# Editing a helical minibinder against an endonuclease domain-containing protein

The target was an endonuclease domain-containing protein from Alphaproteobacteria, possibly just one domain of it: MSEAIERARELRQAQTAAERKLWNVLRNRGVAGYKFRRQVPTGPYYADFLCVEAKLIIELDGSQHGTPEARSYDAQRTAFLESEGYYVIRFWNDHVLTNMDGAIRVIMDALGKQSDFRK

The starting design was a 68-residue minibinder: MKFEELAELMEEFLEIARSLPGKASREVAFAGHVLLFEMFFAFSDEDQDKYEGEYDDLSEQLYNIARQ

A model of the two together, with the target as the first chain:
Amino acid sequence: MSEAIERARELRQAQTAAERKLWNVLRNRGVAGYKFRRQVPTGPYYADFLCVEAKLIIELDGSQHGTPEARSYDAQRTAFLESEGYYVIRFWNDHVLTNMDGAIRVIMDALGKQSDFRK
Amino acid sequence: MKFEELAELMEEFLEIARSLPGKASREVAFAGHVLLFEMFFAFSDEDQDKYEGEYDDLSEQLYNIARQ
């Protein structure tokens, strides 16, 4: 009933807070006019944030728990998303919570690269 | 299909998912969420912008059940 349960709850709360904070920035075409969607079912997985136009997926990484199963699941998920043609970028939950401006700069750079993909 | 009809269908998915235990609940919610996304993405850009708030609310409810 213990410290492990409390820690899991805290990690889930931090994930939820980071997702909400980033979504408030991305919603309503808030970053460079791109349409983002959140919590998108893609195959058997959820993508945290998806821009279909740019084929960009943004993942918030706060569920790296150190278990081999969690790492294997994350690798399978990433491989699937990339096989569907998406470019996947990741942020730590803490990064989004403490340095949103930095996260936005990375997102804008990724969007710029994807818009130049038309070769 | 009109968005109002899609929304009614999603409320049915939510009702069913909330009446089911454990894994069955999560699977129904996930199926509803897949359908919501696929059908809403097929709407015009104008309708997607118009109904984004309502879509987002339904999406979040299905998501919260599916990931439990």

The site had two kinds of surface. Target Val40, Pro41, Pro44, Tyr46 and Val52 formed a largely nonpolar patch, which met the binder's second helix. Target Arg29, Lys35, Arg37 and Arg38 formed a positively charged region, which faced acidic and polar side chains on the binder's third helix.

All structures and outcomes here were computational predictions, untested by experiment. Each round edited the baseline, meaning the best binder so far.

## Round 1: Asp49→Lys/Ala66→Ile

On helix 3, Asp49 formed salt bridges with target Arg29 and Lys35, and Ala66 rested against target Tyr46. Predicted affinity fell sharply, and the pair was discarded. No reliable binding arrangement emerged. Charge repulsion at Lys49 was a plausible cause, although the bulkier Ile66 may have contributed.

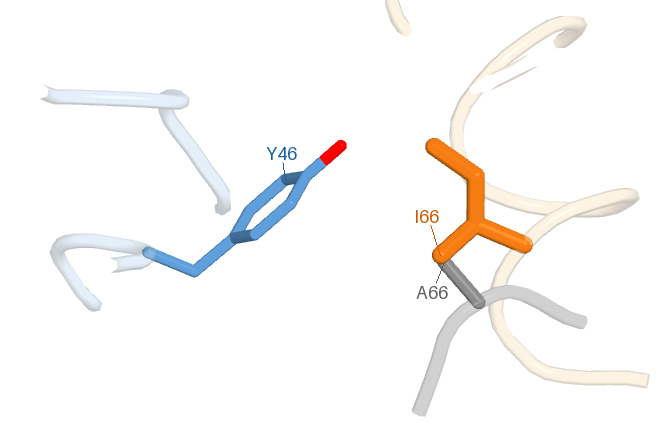
Ala66→Ile beside target Tyr46, with the old side chain in gray, the new one in orange and the target in blue. Dashes in these pictures mark polar contacts in a single prediction; the discussion ignores those that don't recur across predictions.

## Round 2: Asp56→Trp

Asp56, on helix 3, paired with target Arg38. The edit was predicted to be deleterious and was dropped. Tryptophan lay against target Trp23 and Arg38, but the salt bridge disappeared, as did one between binder Glu52 and target Lys35. Added packing apparently could not repay the lost charge pairs.

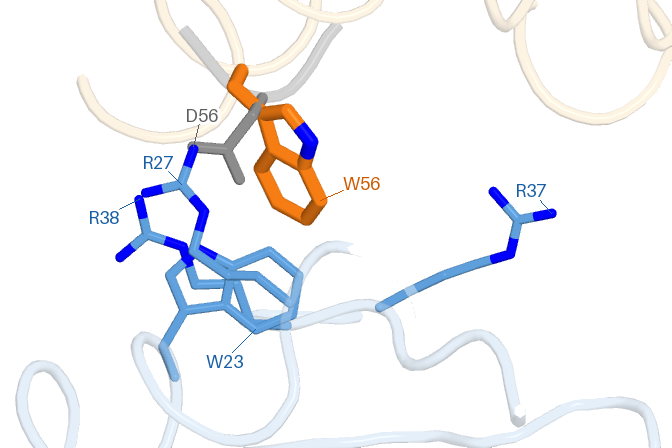
Asp56→Trp with target Trp23, Arg27, Arg37 and Arg38.

## Round 3: Phe41→Asp

Phe41, late in helix 2, touched target Val52. Replacing it brought a large predicted gain and set a new baseline. Asp41 still met that valine, while binder Phe37 reached target Leu50 and binder Glu52 hydrogen-bonded to the backbone of target Asn28. A small acid probably suited the nearby positive charges and let its neighbours settle closer.

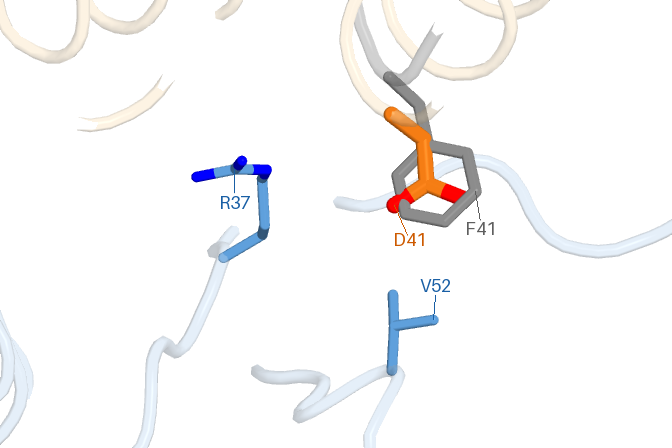
Phe41→Asp with target Arg37 and Val52.

## Round 4: Glu8→Arg/Asp41→Phe

Glu8, on helix 1, had no lasting target contact, and Asp41 touched target Val52. The pair was expected to reduce affinity greatly, so the baseline stood. Arg8 found no partner and Phe41 kept the valine contact, but binder Glu52 lost its bond to target Asn28. Reversing round 3 probably explained much of the loss.

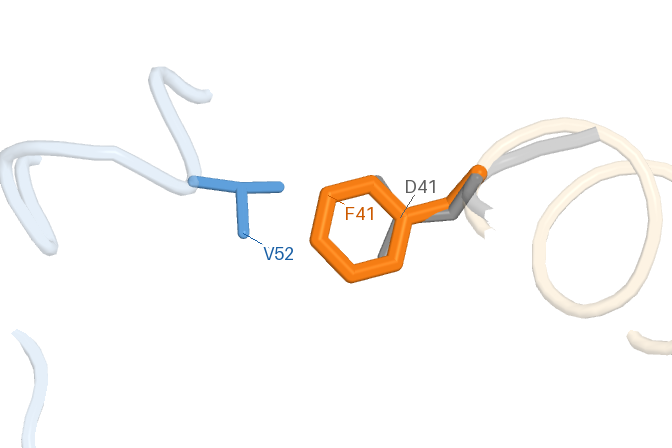
Asp41→Phe with target Val52.

## Round 5: Lys23→Glu

Lys23 sat on helix 2 without engaging the target. Reversing its charge was predicted to be neutral and was not adopted. Glu23 was equally unengaged, suggesting that extra negative charge did little away from the interface.

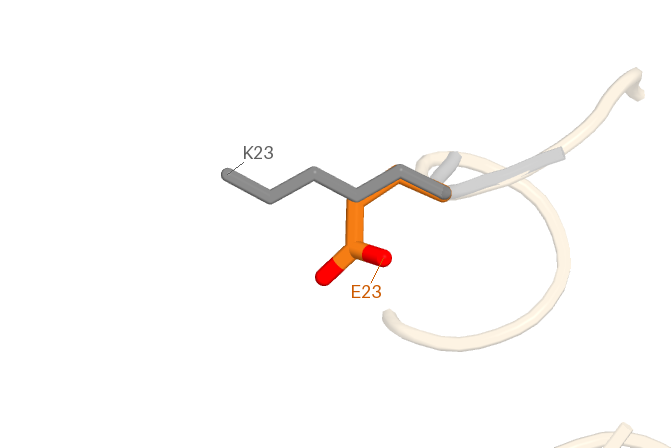
Lys23→Glu, with no target residue near enough to draw.

## Round 6: His33→Phe/Asp56→Val

His33, on helix 2, touched target Pro41 and hydrogen-bonded to target Tyr46 and the backbone of target Gln39. Asp56 contacted target Trp23 and paired with target Arg38. The edits were predicted to destabilize the complex severely and were rejected.

Both new side chains kept some packing, but neither could supply the polar bonds. The binder shifted, making new polar contacts elsewhere while its Phe30 left target Pro41 and Tyr46. The lost bonds may have held it in register, though the two edits' effects could not be separated.

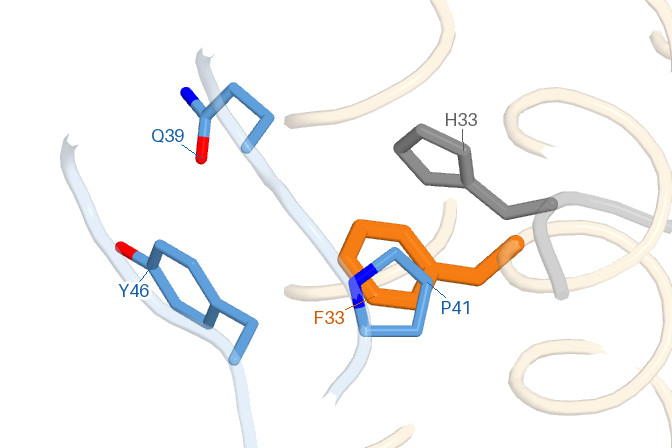
His33→Phe with target Gln39, Pro41 and Tyr46.

## Round 7: Asp45→His/Asp49→Glu

Early in helix 3, Asp45 grazed target Arg29, and Asp49 formed a salt bridge with it. The result was a predicted loss, and both aspartates stayed. Neither replacement held a contact, and the bonds to target Asn28 and Arg38 also vanished. Glutamate preserved the charge at position 49, so its missing bridge hinted that length mattered too.

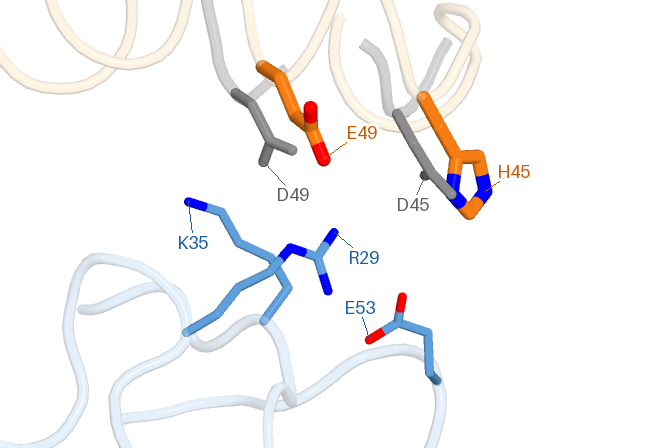
Asp45→His/Asp49→Glu with target Arg29, Lys35 and Glu53.

## Round 8: Ala42→Ser/Glu52→Asn

Ala42, on helix 2, had no stable target partner, while Glu52, on helix 3, bonded to the backbone of target Asn28. This pair was expected to enhance affinity, and both edits entered the baseline. Ser42 remained out of contact, and Asn52 hydrogen-bonded to target Arg37. The shorter amide's new bond offered a possible explanation, but neither edit was tried alone.

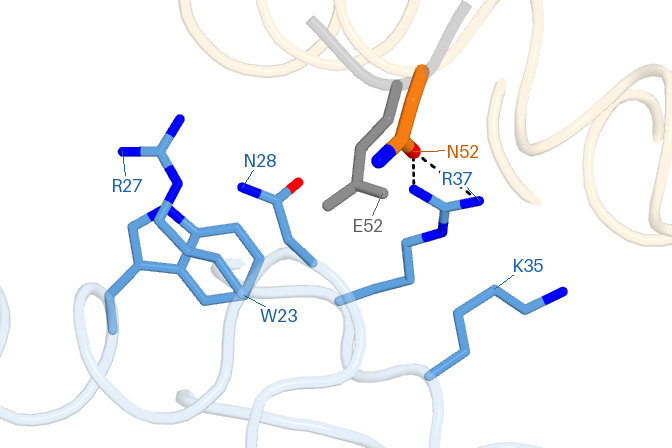
Glu52→Asn with target Trp23, Arg27, Asn28, Lys35 and Arg37.

## Round 9: Phe37→Ser/Phe40→His

On helix 2, Phe37 nestled among target Val40, Pro41, Leu50 and Val52, and Phe40 lay against target Arg37. A large predicted loss ruled the pair out. Ser37 reached only target Pro41, His40 merely brushed target Lys35, and binder Asn52 lost its hydrogen bond. Reduced nonpolar packing probably outweighed a new bridge from binder Asp41 to target Arg37.

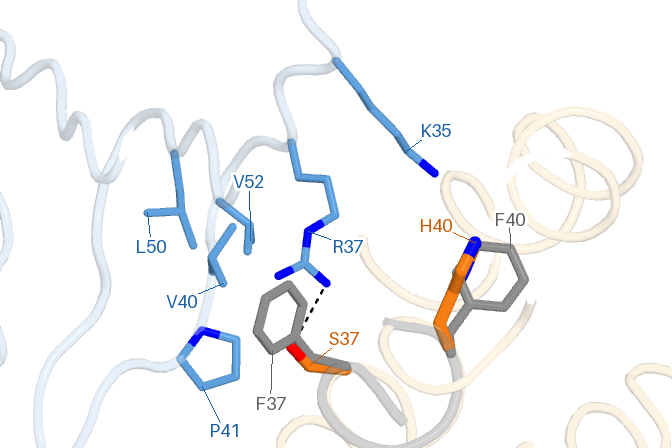
Phe37→Ser/Phe40→His with target Lys35, Arg37, Val40, Pro41, Leu50 and Val52.

## Round 10: Asp41→Met/Ala66→Met

Asp41 contacted target Val52, and Ala66 contacted target Tyr46. With two methionines, predicted affinity fell steeply, and neither was kept. Met41 lay against target Arg37 instead, and binder Asp45 and Gln48 lost their bonds to target Lys35. Met66 still touched target Tyr46, but binder Arg67 no longer did. This fitted a preference for a small acid at position 41, although crowding at 66 was also possible.

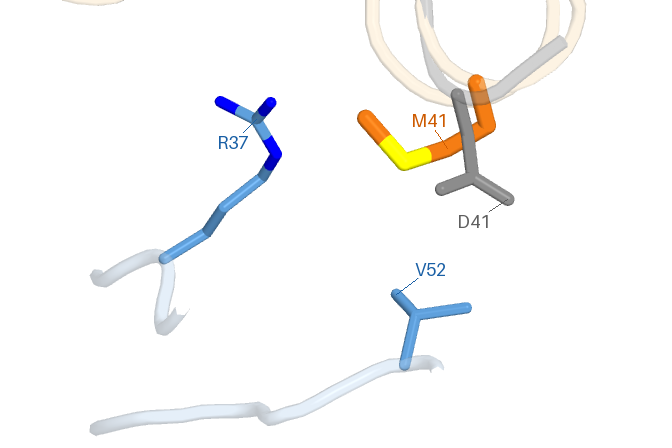
Asp41→Met with target Arg37 and Val52.

## Round 11: Leu62→Phe

Leu62, on helix 3, only skimmed target Tyr46. Predicted affinity was essentially unchanged, and leucine stayed. The larger ring made the same marginal contact, so it probably buried little additional target surface.

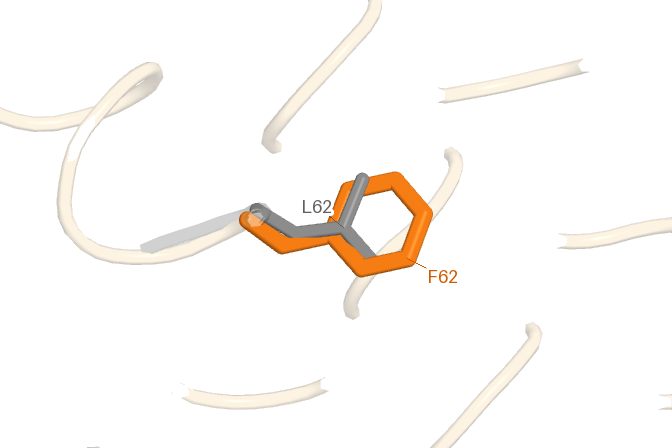
Leu62→Phe, with no target residue within drawing range.

## Round 12: Asp49→His

Asp49 formed a salt bridge with target Arg29. Histidine was predicted to destabilize the complex and was set aside. It held no steady contact, and binder Asp41 left target Val52 to replace binder Asp45 as the partner of target Lys35. This single edit supported the inference that the Asp49 bridge mattered.

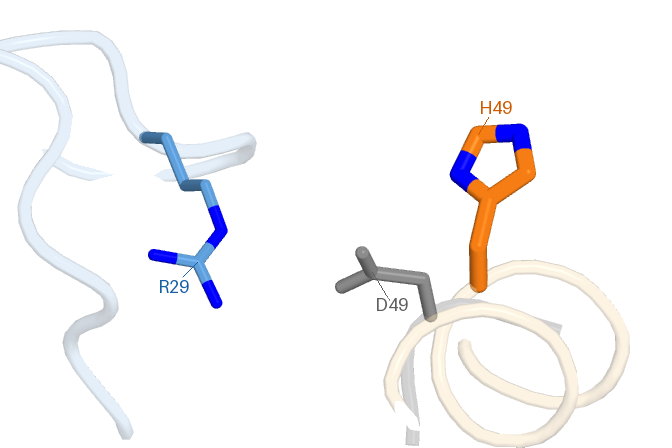
Asp49→His with target Arg29.

## Round 13: Tyr55→Trp

Tyr55, on helix 3, leaned on target Arg37. The swap was predicted to be strongly deleterious, so tyrosine remained. Trp55 and binder Phe40 both lost that arginine, which paired with binder Asp41, and binder Phe37 parted from target Leu50 and Val52. The larger ring seemingly did not fit and disturbed the neighbouring helix's packing.

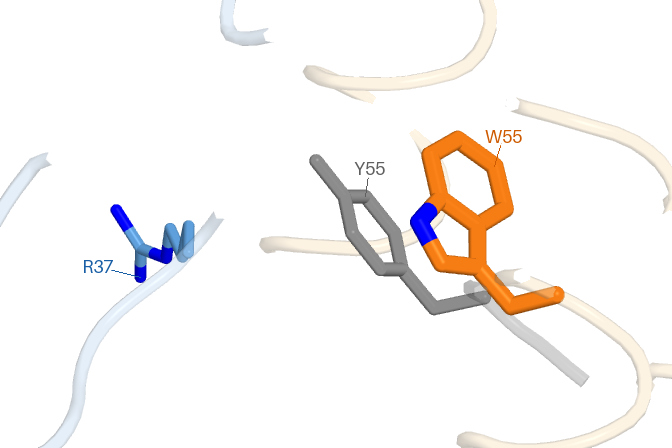
Tyr55→Trp with target Arg37.

## Round 14: Phe30→Leu

Phe30, on helix 2, spanned target Pro41, Pro44 and Tyr46. Leucine was expected to reduce affinity and was not retained. It touched only the tyrosine. Aromatic faces stack well against proline rings, which may explain why hydrophobicity alone fell short.

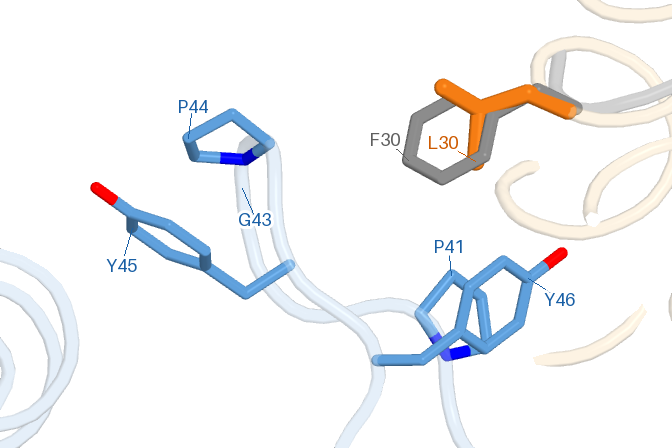
Phe30→Leu with target Pro41, Gly43, Pro44, Tyr45 and Tyr46.

## Round 15: Glu60→Asp

Glu60, on helix 3, made only glancing contact with target Arg38 and Gln39 in this baseline. Shortening it was predicted to be neutral, and glutamate stayed. Asp60 did form a salt bridge with target Arg38, but the cost of shedding water may have offset the attraction.

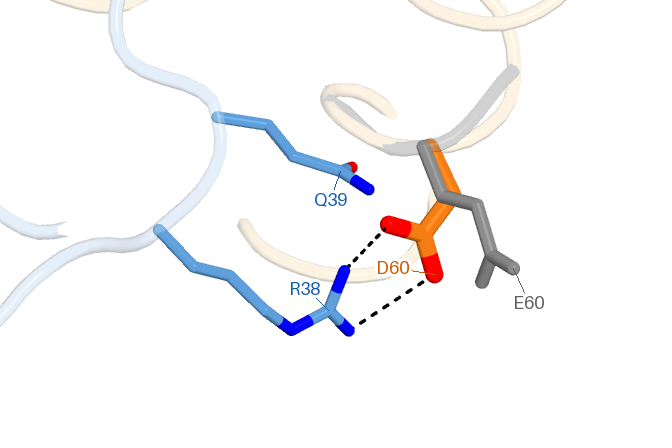
Glu60→Asp with target Arg38 and Gln39.

## Round 16: Asp45→Glu/Asn52→Glu

Asp45 paired with target Lys35, and Asn52 bonded to target Arg37. Predicted affinity fell, leaving the baseline in place. Glu45 paired with target Arg29, Glu52 bonded to the backbone of target Asn28, and binder Glu52 and Asp49 both bridged to target Lys35. These gains apparently did not make up for the broken contacts, including hydrogen bonds from binder Asn52 and Gln48.

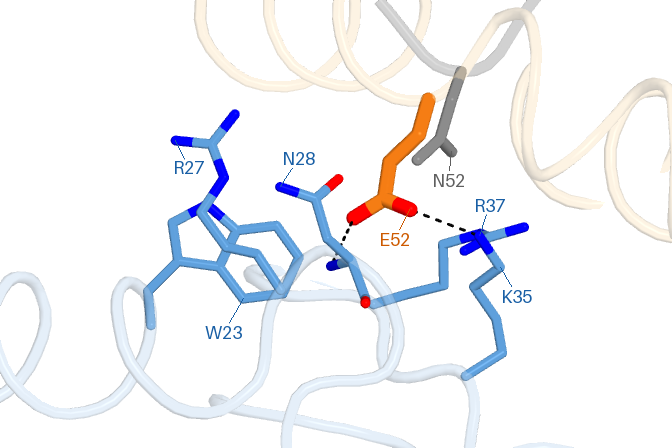
Asn52→Glu with target Trp23, Arg27, Asn28, Lys35 and Arg37.

## Round 17: Asp49→Asn/Tyr63→Val

Asp49 paired with target Arg29, while Tyr63, late in helix 3, covered target Gln39 and Tyr46. The predicted loss was large, and the edits were dropped. Asn49 only brushed target Arg29 and Lys35, and binder Asp45 lost its bridge. Val63 kept both partners, and binder Arg67 gained a hydrogen bond to target Gln39. Lost charge, a smaller packing surface or both could have been responsible.

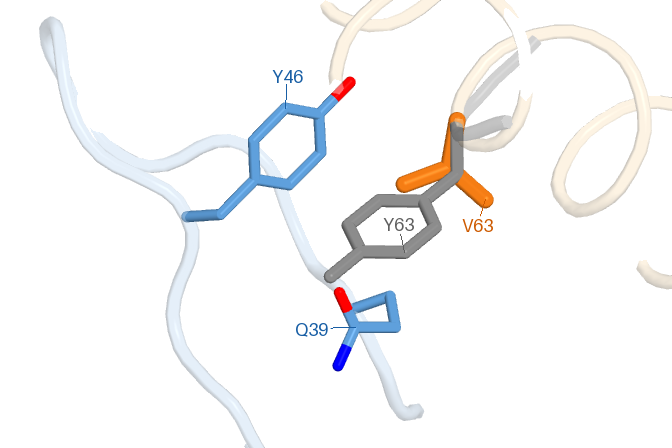
Tyr63→Val with target Gln39 and Tyr46.

## The final design and what this target wants

The best design came from round 8 and carried Phe41→Asp/Ala42→Ser/Glu52→Asn. It showed a large predicted gain over the start, with a confidently modelled interface.

Final sequence: MKFEELAELMEEFLEIARSLPGKASREVAFAGHVLLFEMFDSFSDEDQDKYNGEYDDLSEQLYNIARQ

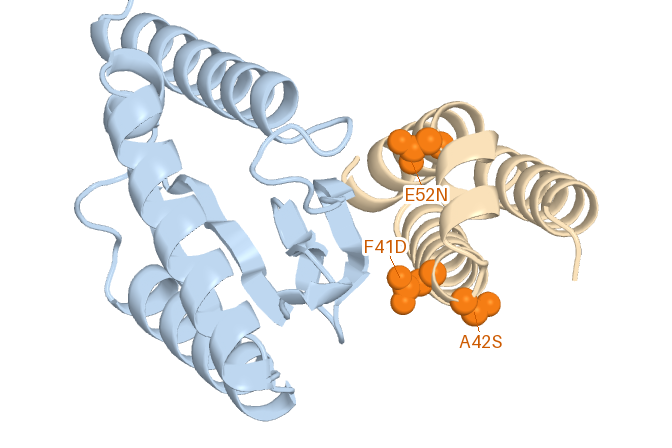
The final complex, with the target in pale blue, the binder in pale orange and side chains that differ from the start as orange spheres.

On the nonpolar patch, the predictions favored phenylalanine at binder position 30, against target Pro41, Pro44 and Tyr46. Paired edits also supported keeping binder Phe37 among the target's aliphatic residues, and binder His33 and Tyr63 against target Tyr46, where the histidine added a hydrogen bond.

In the charged region, they favored aspartate at binder position 41 and at position 49, the partner of target Arg29. Binder Asp45 and Gln48 held target Lys35. Around target Arg37, they favored binder Tyr55 and, on evidence from paired edits only, an aromatic ring at 40 and a short amide at 52.

The predictions argued against large nonpolar residues at binder positions 41 and 56, tryptophan at 55, leucine at 30 and every tested replacement of Asp49. Single edits at 23, 60 and 62 made little difference. Extra salt bridges did not reliably raise predicted affinity, so the length and placement of a side chain appeared to matter alongside its charge.